The target is a DUF732 domain-containing protein from a Mycobacterium species. Its site is a helical surface that mixes hydrophobic side chains with charged and polar ones, and the binder is a 124-residue nanobody (VHH).

Target sequence: MGRNILALTATIAAGIMLAGCGDGRDTAASSTTATTSVSPAEAIAKWGSDHFSSSLDDIGKDFTWIGGAMQGLDFTDARAACRDLDTNVNKLEAKLPTPDRVLTGHVSVVVENLREFSQRCQGLNPQTTEAQLQEMSSYRKQAETAMNEAVQMVKRAQQAS

Starting nanobody: QVQLVESGGGLVQPGGSLRLSCAASGFTVDGLDTAWFRQAPGKEREGVSWLRVFGSITTYVDSVKDRFTISRHNANNTVYLQMNMLKPEDTAIYYCAAARRGGYGFDPSAYGYWGQGTQVTVSS

Folding the sequences together gives this model.
């Protein structure tokens, strides 16, 4: 017995269209519809404003929280911030895929590396070694590089819209 | 001890450029969000530029957008503000600030660490 084609069709259509519309009846206006459809740049920009902006804010706040906690050698607070980061990584992952394959690639690299980071930072304690901190820093740097690429794509799309 | 020390201020003609430096010690600049604020005589301190450390995300107040650039240089533990096309309205004491926890945007109360400031004067 094959897969339910209706479920696959609905998932593909919903997964491609940006959140905030929700009107599948306008398929004639949007799907036939280079004339009224969202351009690739508009799709990226809308995904950015609908989903990516809040994740950037939440993840950024978590890193500031971790930094401040580690400055004060408050490992209990640092681990709490790391658990919050894990939650926000899960929220970002749930917003994949994006409307653009390259953007999806960048955001996926962010999610993968921040998950490795958050798993390790949830174990921060006074005995954490420099080697362990360097390993975490490597995941953070890889995530930051990919995040910068994603942000640049969204900013360029917003400027082109 | 967390310390922020600004430098690079001075007197400049309209249309000129300055680069402000904020040298940090007691923390690494990749661990805390940083911002530049400014205060003109008789006015409240206002946000100028904000740098989210994660992802190097930058934000600017509209009046300086496309003229000012904030950047972070981890190797010398310094944050910079490049100021181009300066106007008399940019005359102020400029402060570097860093967030203690959960810092965001241009609310000065979100920032727990402050430099002493550097004077920028743009003379007409």
């Amino acid at each position: 017995m094959g897969r339910n084609i209706l479920a696959l069709t609905a998932t593909i259509a919903a997964g491609i269209m940006l959140a905030g519309c929700g009107d599948g009846r306008d398929t004639a206006a949007s799907s036939t519809t280079a004339t009224t459809s969202v351009s690739p740049a508009e799709a990226i920009a809308k995904w950015g404003s609908d989903h990516f902006s809040s994740s950037l804010d939440d993840i950024g706040k978590d890193f500031t929280w971790i930094g401040g906690a580690m400055q004060g050698l408050d490992f209990t607070d640092a681990r709490a911030a790391c658990r919050d980061l894990d939650t926000n990584v899960n929220k970002l992952e749930a917003k994949l895929p994006t409307p653009d394959r390259v953007l999806t690639g960048h955001v996926s690299v962010v999610v993968e590396n921040l998950r490795e980071f958050s798993q390790r930072c949830q174990g921060l304690n006074p005995q954490t070694t420099e080697a362990q901190l360097q390993e975490m820093s490597s995941y953070r740097k890889q995530a930051e590089t990919a995040m910068n690429e994603a942000v640049q794509m969204v900013k360029r799309a917003q400027q082109a819209s | 001890q967390v310390q922020l020390v600004e430098s690079g201020g001075g007197l400049v003609q309209p249309g000129g450029s300055l680069r402000l430096s904020c040298a940090a010690s007691g923390f690494t600049v990749d661990g805390l969000d940083t911002a530049w604020f400014r205060q003109a005589p008789g006015k409240e301190r206002e946000g100028v530029s904000w740098l989210r450390v994660f992802g190097s995300i930058t934000t600017y107040v509209d009046s300086v957008k496309d003229r000012f650039t904030i950047s972070r240089h981890n190797a010398n533990n310094t944050v910079y503000l490049q100021m181009n096309m300066l106007k008399p309205e940019d005359t102020a004491i400029y402060y570097c600030a860093a967030a203690r926890r959960g810092g965001y945007g241009f609310d000065p109360s979100a920032y727990g660490y402050w430099g002493q400031g550097t004077q920028v004067t743009v003379s007409s």

All structures and binding changes here are computational predictions, not observations. Numbering is sequential along each chain and follows no antibody scheme.

At the start, the binder's CDR2 rests F54 among target I59, F63, L114, A143, E144 and M147, while binder R52 forms a salt bridge with target D57. In CDR1, D33 hydrogen-bonds to target T64, and the backbones of G26 and D30 bond to target Q71 and R140, respectively. In CDR3, R101 meets target W65 and D77, and Y104 lies against target K61. Each design makes one edit to the parent, meaning the best binder so far.

If Y104S is tested, it is expected to come out ahead of the parent. The tyrosine leans on target K61, whereas the serine has no stable target contact in this design. The contacts do not explain the gain, though they suggest the ring is dispensable. Y104S is carried forward.

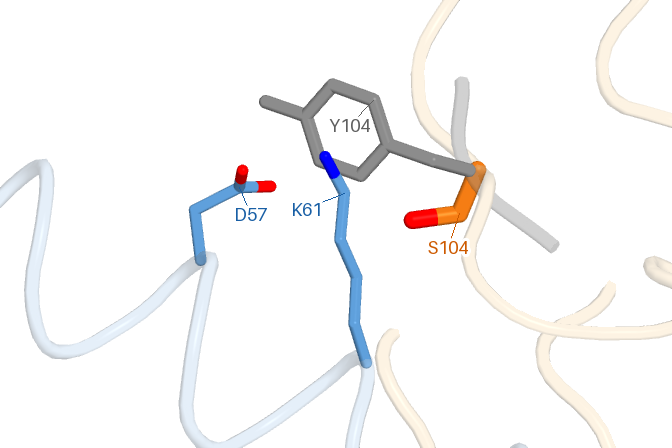
Y104S with target D57 and K61, showing the old side chain in gray, the new one in orange and target residues in blue. Throughout, dashed lines are the polar contacts of just the one model drawn; only those that persist from model to model count as bonds in the text.

As far as binding the target goes, D33G is predicted to be highly detrimental. Glycine removes the side chain that hydrogen-bonds to target T64, and the binder can no longer be placed with confidence. The carboxylate plausibly helps hold CDR1 against the helix. The parent keeps D33.

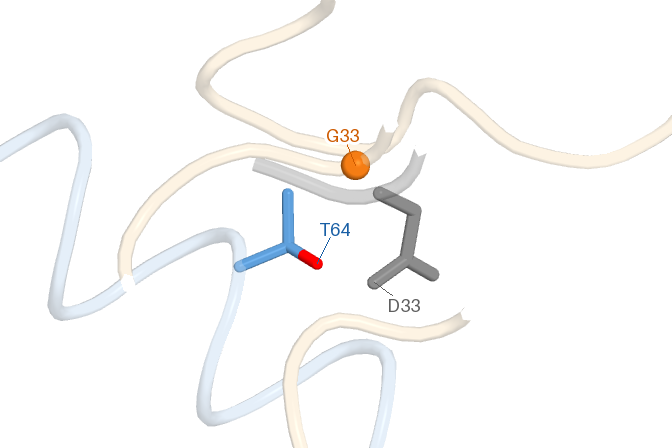
D33G with target T64.

Relative to the parent, F54L is predicted to bind far worse. The phenyl ring sits among target I59, F63, L114, A143 and M147 and also touches R140 and E144; with leucine, no reliable pose emerges. Leucine is hydrophobic too, so the patch seems to need the size or flat shape of the ring as well. The edit is dropped.

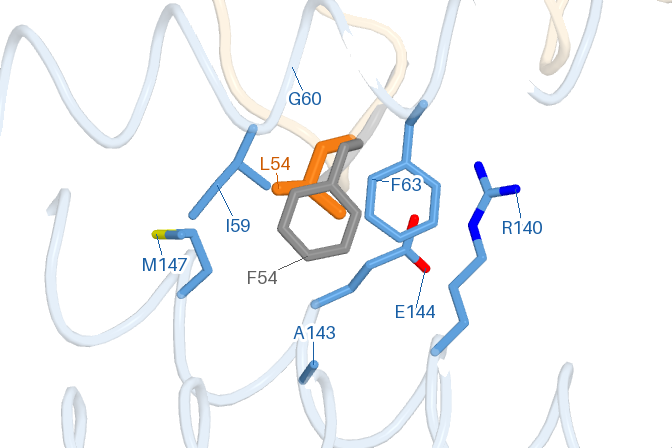
F54L laid onto the parent's pose, with target residues including I59, F63, A143 and M147.

Against the parent, F54H loses on predicted binding by a wide margin. Histidine offers the same hydrophobic patch a flat ring, but a smaller and more polar one, and the binder's placement becomes uncertain. Together with leucine, this suggests that the position needs both aromatic shape and a nonpolar surface. F54 stays.

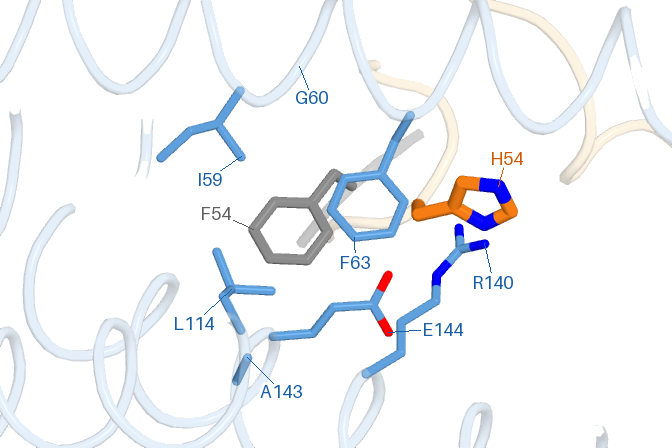
F54H laid onto the parent's pose, with target residues including I59, F63, L114 and A143.

V53A is expected to come out ahead of the parent if tested. The CDR2 valine only grazes target R140 and E144, while alanine makes a backbone hydrogen bond to R140 in a shifted pose. Binder D30 regains the backbone bond to target R140 seen at the start, binder D33 settles against target T64, and binder R52 bonds to the backbone of target D57. The bond from binder G26 to target Q71 is lost. The smaller side chain may let the loops seat more closely, and V53A joins the parent.

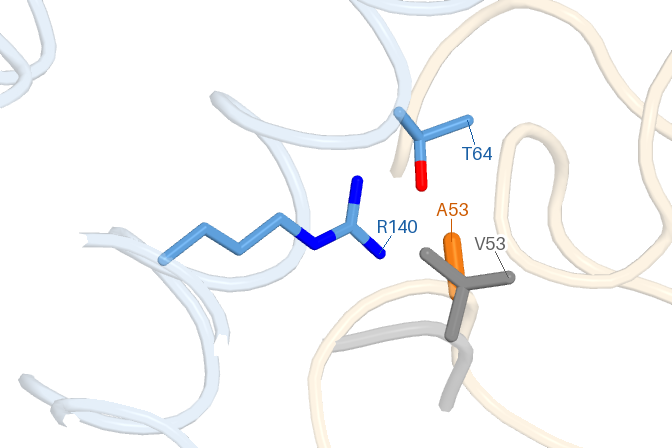
V53A with target T64 and R140.

For binding the target, L32F is expected to be strongly detrimental. This CDR1 leucine lightly brushes target T64, G67 and G68, and the phenylalanine design has no dependable pose. Glycines leave the helix backbone exposed, so a bulkier, rigid ring may run into a surface that cannot give way. L32 is retained.

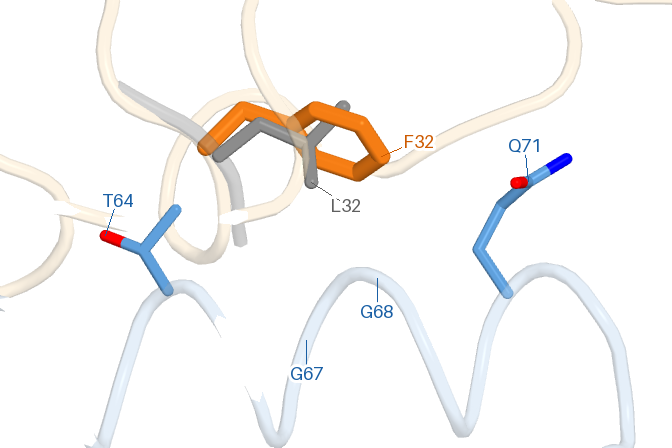
L32F laid onto the parent's pose, with target T64, G67, G68 and Q71.

Compared with the parent, R101L is predicted to bind much more weakly. The CDR3 arginine lies along target W65 and forms a salt bridge with target D77. Leucine could offer hydrophobic contact but lacks the charge and reach, which may be why no convincing complex is found. The edit is discarded.

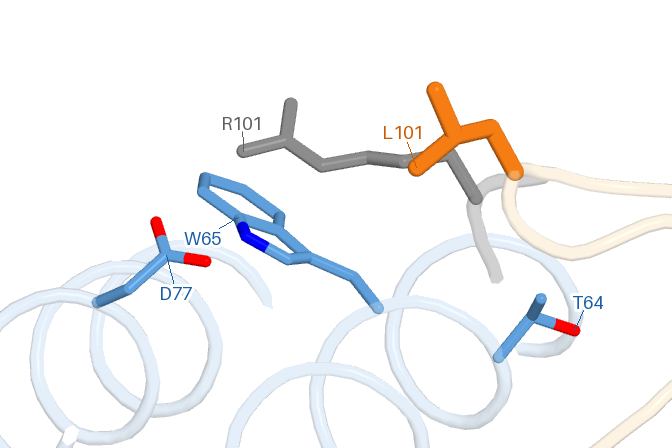
R101L with target T64, W65 and D77.

Against the parent, D33N loses heavily on computed binding. The aspartate both touches and hydrogen-bonds to target T64, while asparagine leaves the pose unresolved. The two are nearly the same size and both can hydrogen-bond, so the charge or the paired acceptor oxygens of aspartate appear to matter. D33 remains.

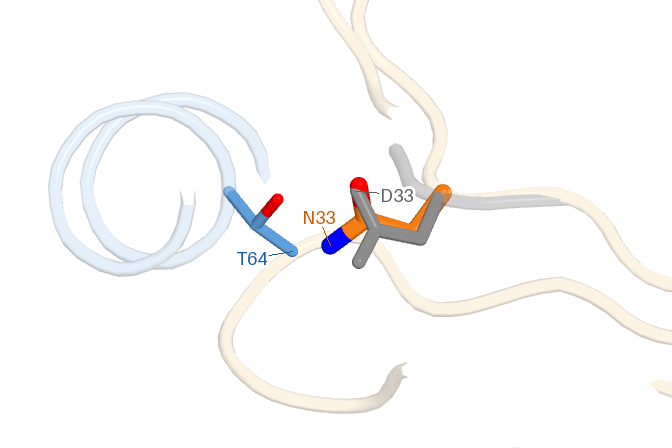
D33N laid onto the parent's pose, with target T64.

If S56R is tested, it is expected to fall far behind the parent. This CDR2 serine hydrogen-bonds to target N148 through both its backbone and its side chain. With arginine, the pose moves and the position has no lasting contact with the target. A long, charged side chain presumably cannot reproduce the close fit of a short hydroxyl, and the parent keeps S56.

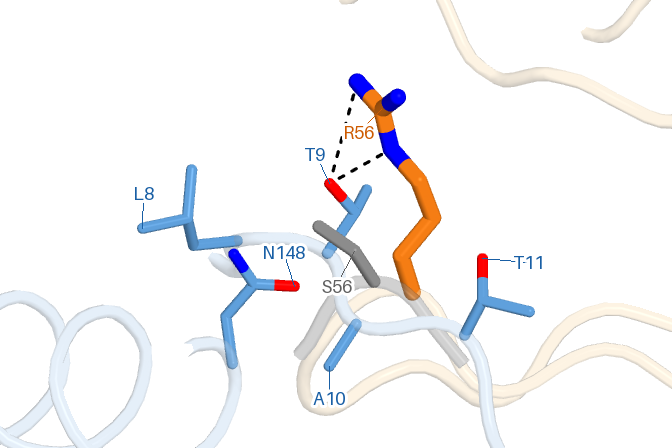
S56R with target L8, T9, A10, T11 and N148.

As far as binding goes, G105D is predicted to be beneficial. Neither glycine nor aspartate at this CDR3 position holds a steady contact with the target, so the contacts offer no explanation. Reduced loop flexibility or the added negative charge might contribute. G105D is carried forward.

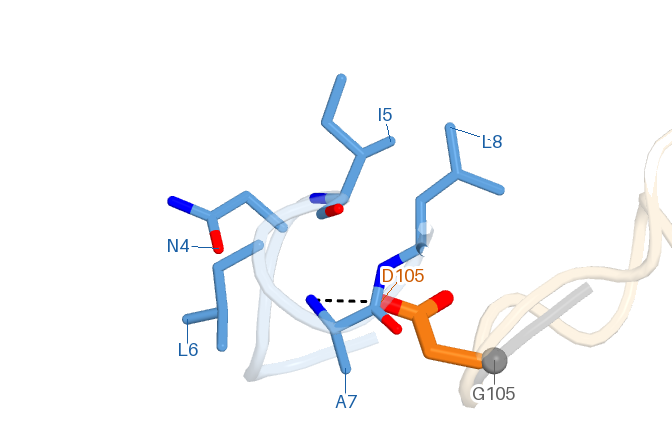
G105D with the parent laid onto the new pose, showing target N4, I5, L6, A7 and L8.

Relative to the parent, G103S is predicted to bind better. The pose shifts, although this CDR3 position makes no persistent target contact before or after. The effect may be indirect, since serine allows fewer backbone conformations than glycine and could favor a loop shape that suits the site. G103S becomes part of the parent.

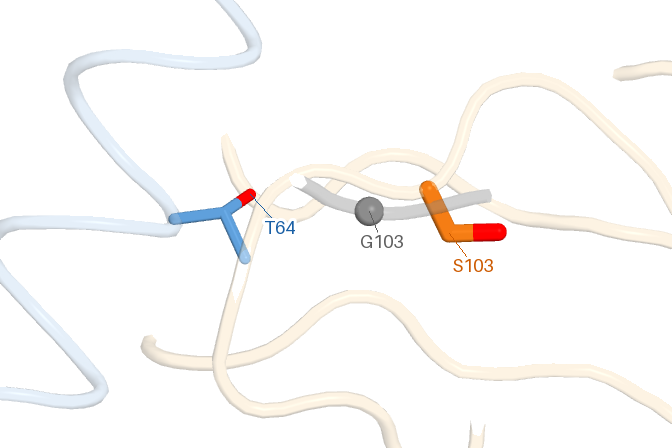
G103S with target T64.

Against the parent, S56L is expected to lose badly on binding. Leucine has no hydroxyl to continue the serine's side-chain bond to target N148, and the binder finds no trustworthy placement. Since arginine also fares poorly here, a small hydrogen-bonding residue seems to suit this spot better than a larger one, charged or nonpolar. The edit is dropped.

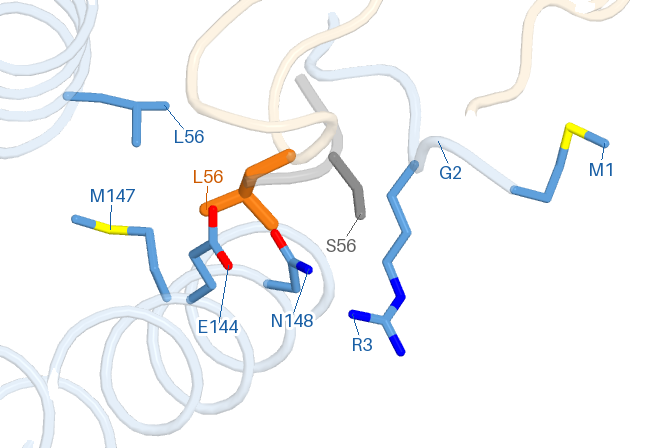
S56L laid onto the parent's pose, with target residues including E144, M147 and N148.

If tested, F27W is expected to trail the parent by a long way. The CDR1 phenylalanine only skims target Q71, whereas tryptophan presses against target G67, G68 and Q71. The pose shifts, however: binder R100 loses its hydrogen bonds to target Q71 and the G68 backbone, and binder Y113 loses its bond to Q71. The larger ring appears to gain its contact by displacing CDR3 from the same stretch of helix. F27 stays.

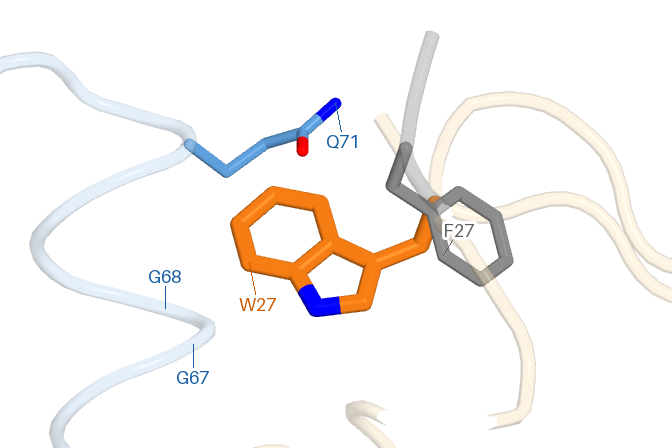
F27W with target G67, G68 and Q71.

Where binding is concerned, R101H is predicted to be very detrimental. The arginine's contact with target W65 and salt bridge to D77 give way to a glancing touch on target T64. The pose moves, and binder R100 loses its bond to target Q71. Histidine is shorter and mostly uncharged at neutral pH, so, as with leucine, missing reach and charge are the likely cause. R101 is kept.

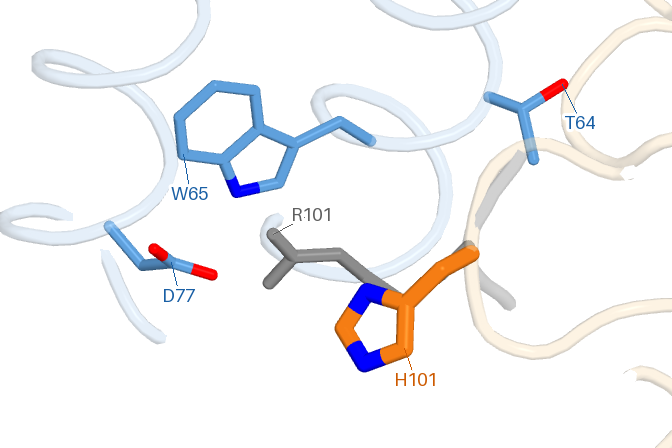
R101H with target T64, W65 and D77.

Relative to the parent, D33H is predicted to bind far worse. A larger ring replaces the carboxylate that sits against and bonds to target T64, and no credible pose results. Along with glycine and asparagine, this points to a specific preference for a compact, negatively charged acceptor. The parent is unchanged.

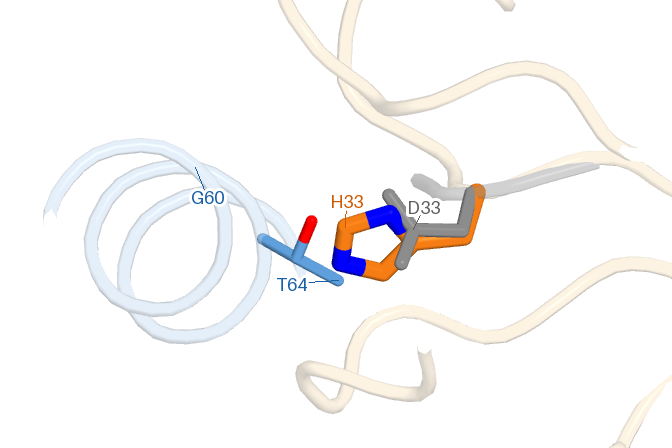
D33H laid onto the parent's pose, with target G60 and T64.

The best design overall carries V53A, G103S, Y104S and G105D. It is predicted to bind far better than the starting nanobody, and its interface is modelled with confidence.

Final nanobody: QVQLVESGGGLVQPGGSLRLSCAASGFTVDGLDTAWFRQAPGKEREGVSWLRAFGSITTYVDSVKDRFTISRHNANNTVYLQMNMLKPEDTAIYYCAAARRGSSDFDPSAYGYWGQGTQVTVSS

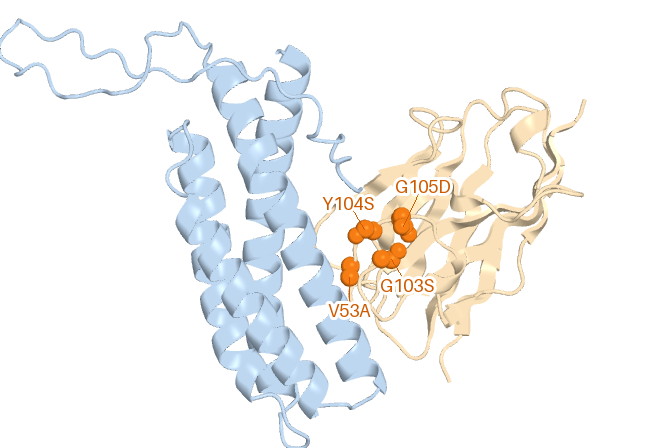
The whole final complex, with the target in pale blue, the binder in pale orange and the side chains that differ from the start as orange spheres.

The predictions favor a binder built around F54, D33, S56 and R101. Position 54 wants a nonpolar aromatic ring for the target patch around I59, F63, L114 and M147. Position 33 wants aspartate at target T64, position 56 a small hydroxyl at target N148, and position 101 a long, positive side chain that spans target W65 and D77. Supporting these in the final model, binder R52 and S104 engage target D57, the backbones of binder D30 and A53 bond to target R140, and that of binder G55 bonds to target E144. Binder V2, R100 and Y113 gather around target Q71.

Predicted binding improves through edits beside the main contacts: a small alanine at binder position 53, and short polar or acidic side chains at 103 to 105. The predictions argue against added bulk at binder positions 27, 32 and 56, against disturbing the hydrogen bonds around target Q71, and against even conservative-looking replacements for binder D33 and F54.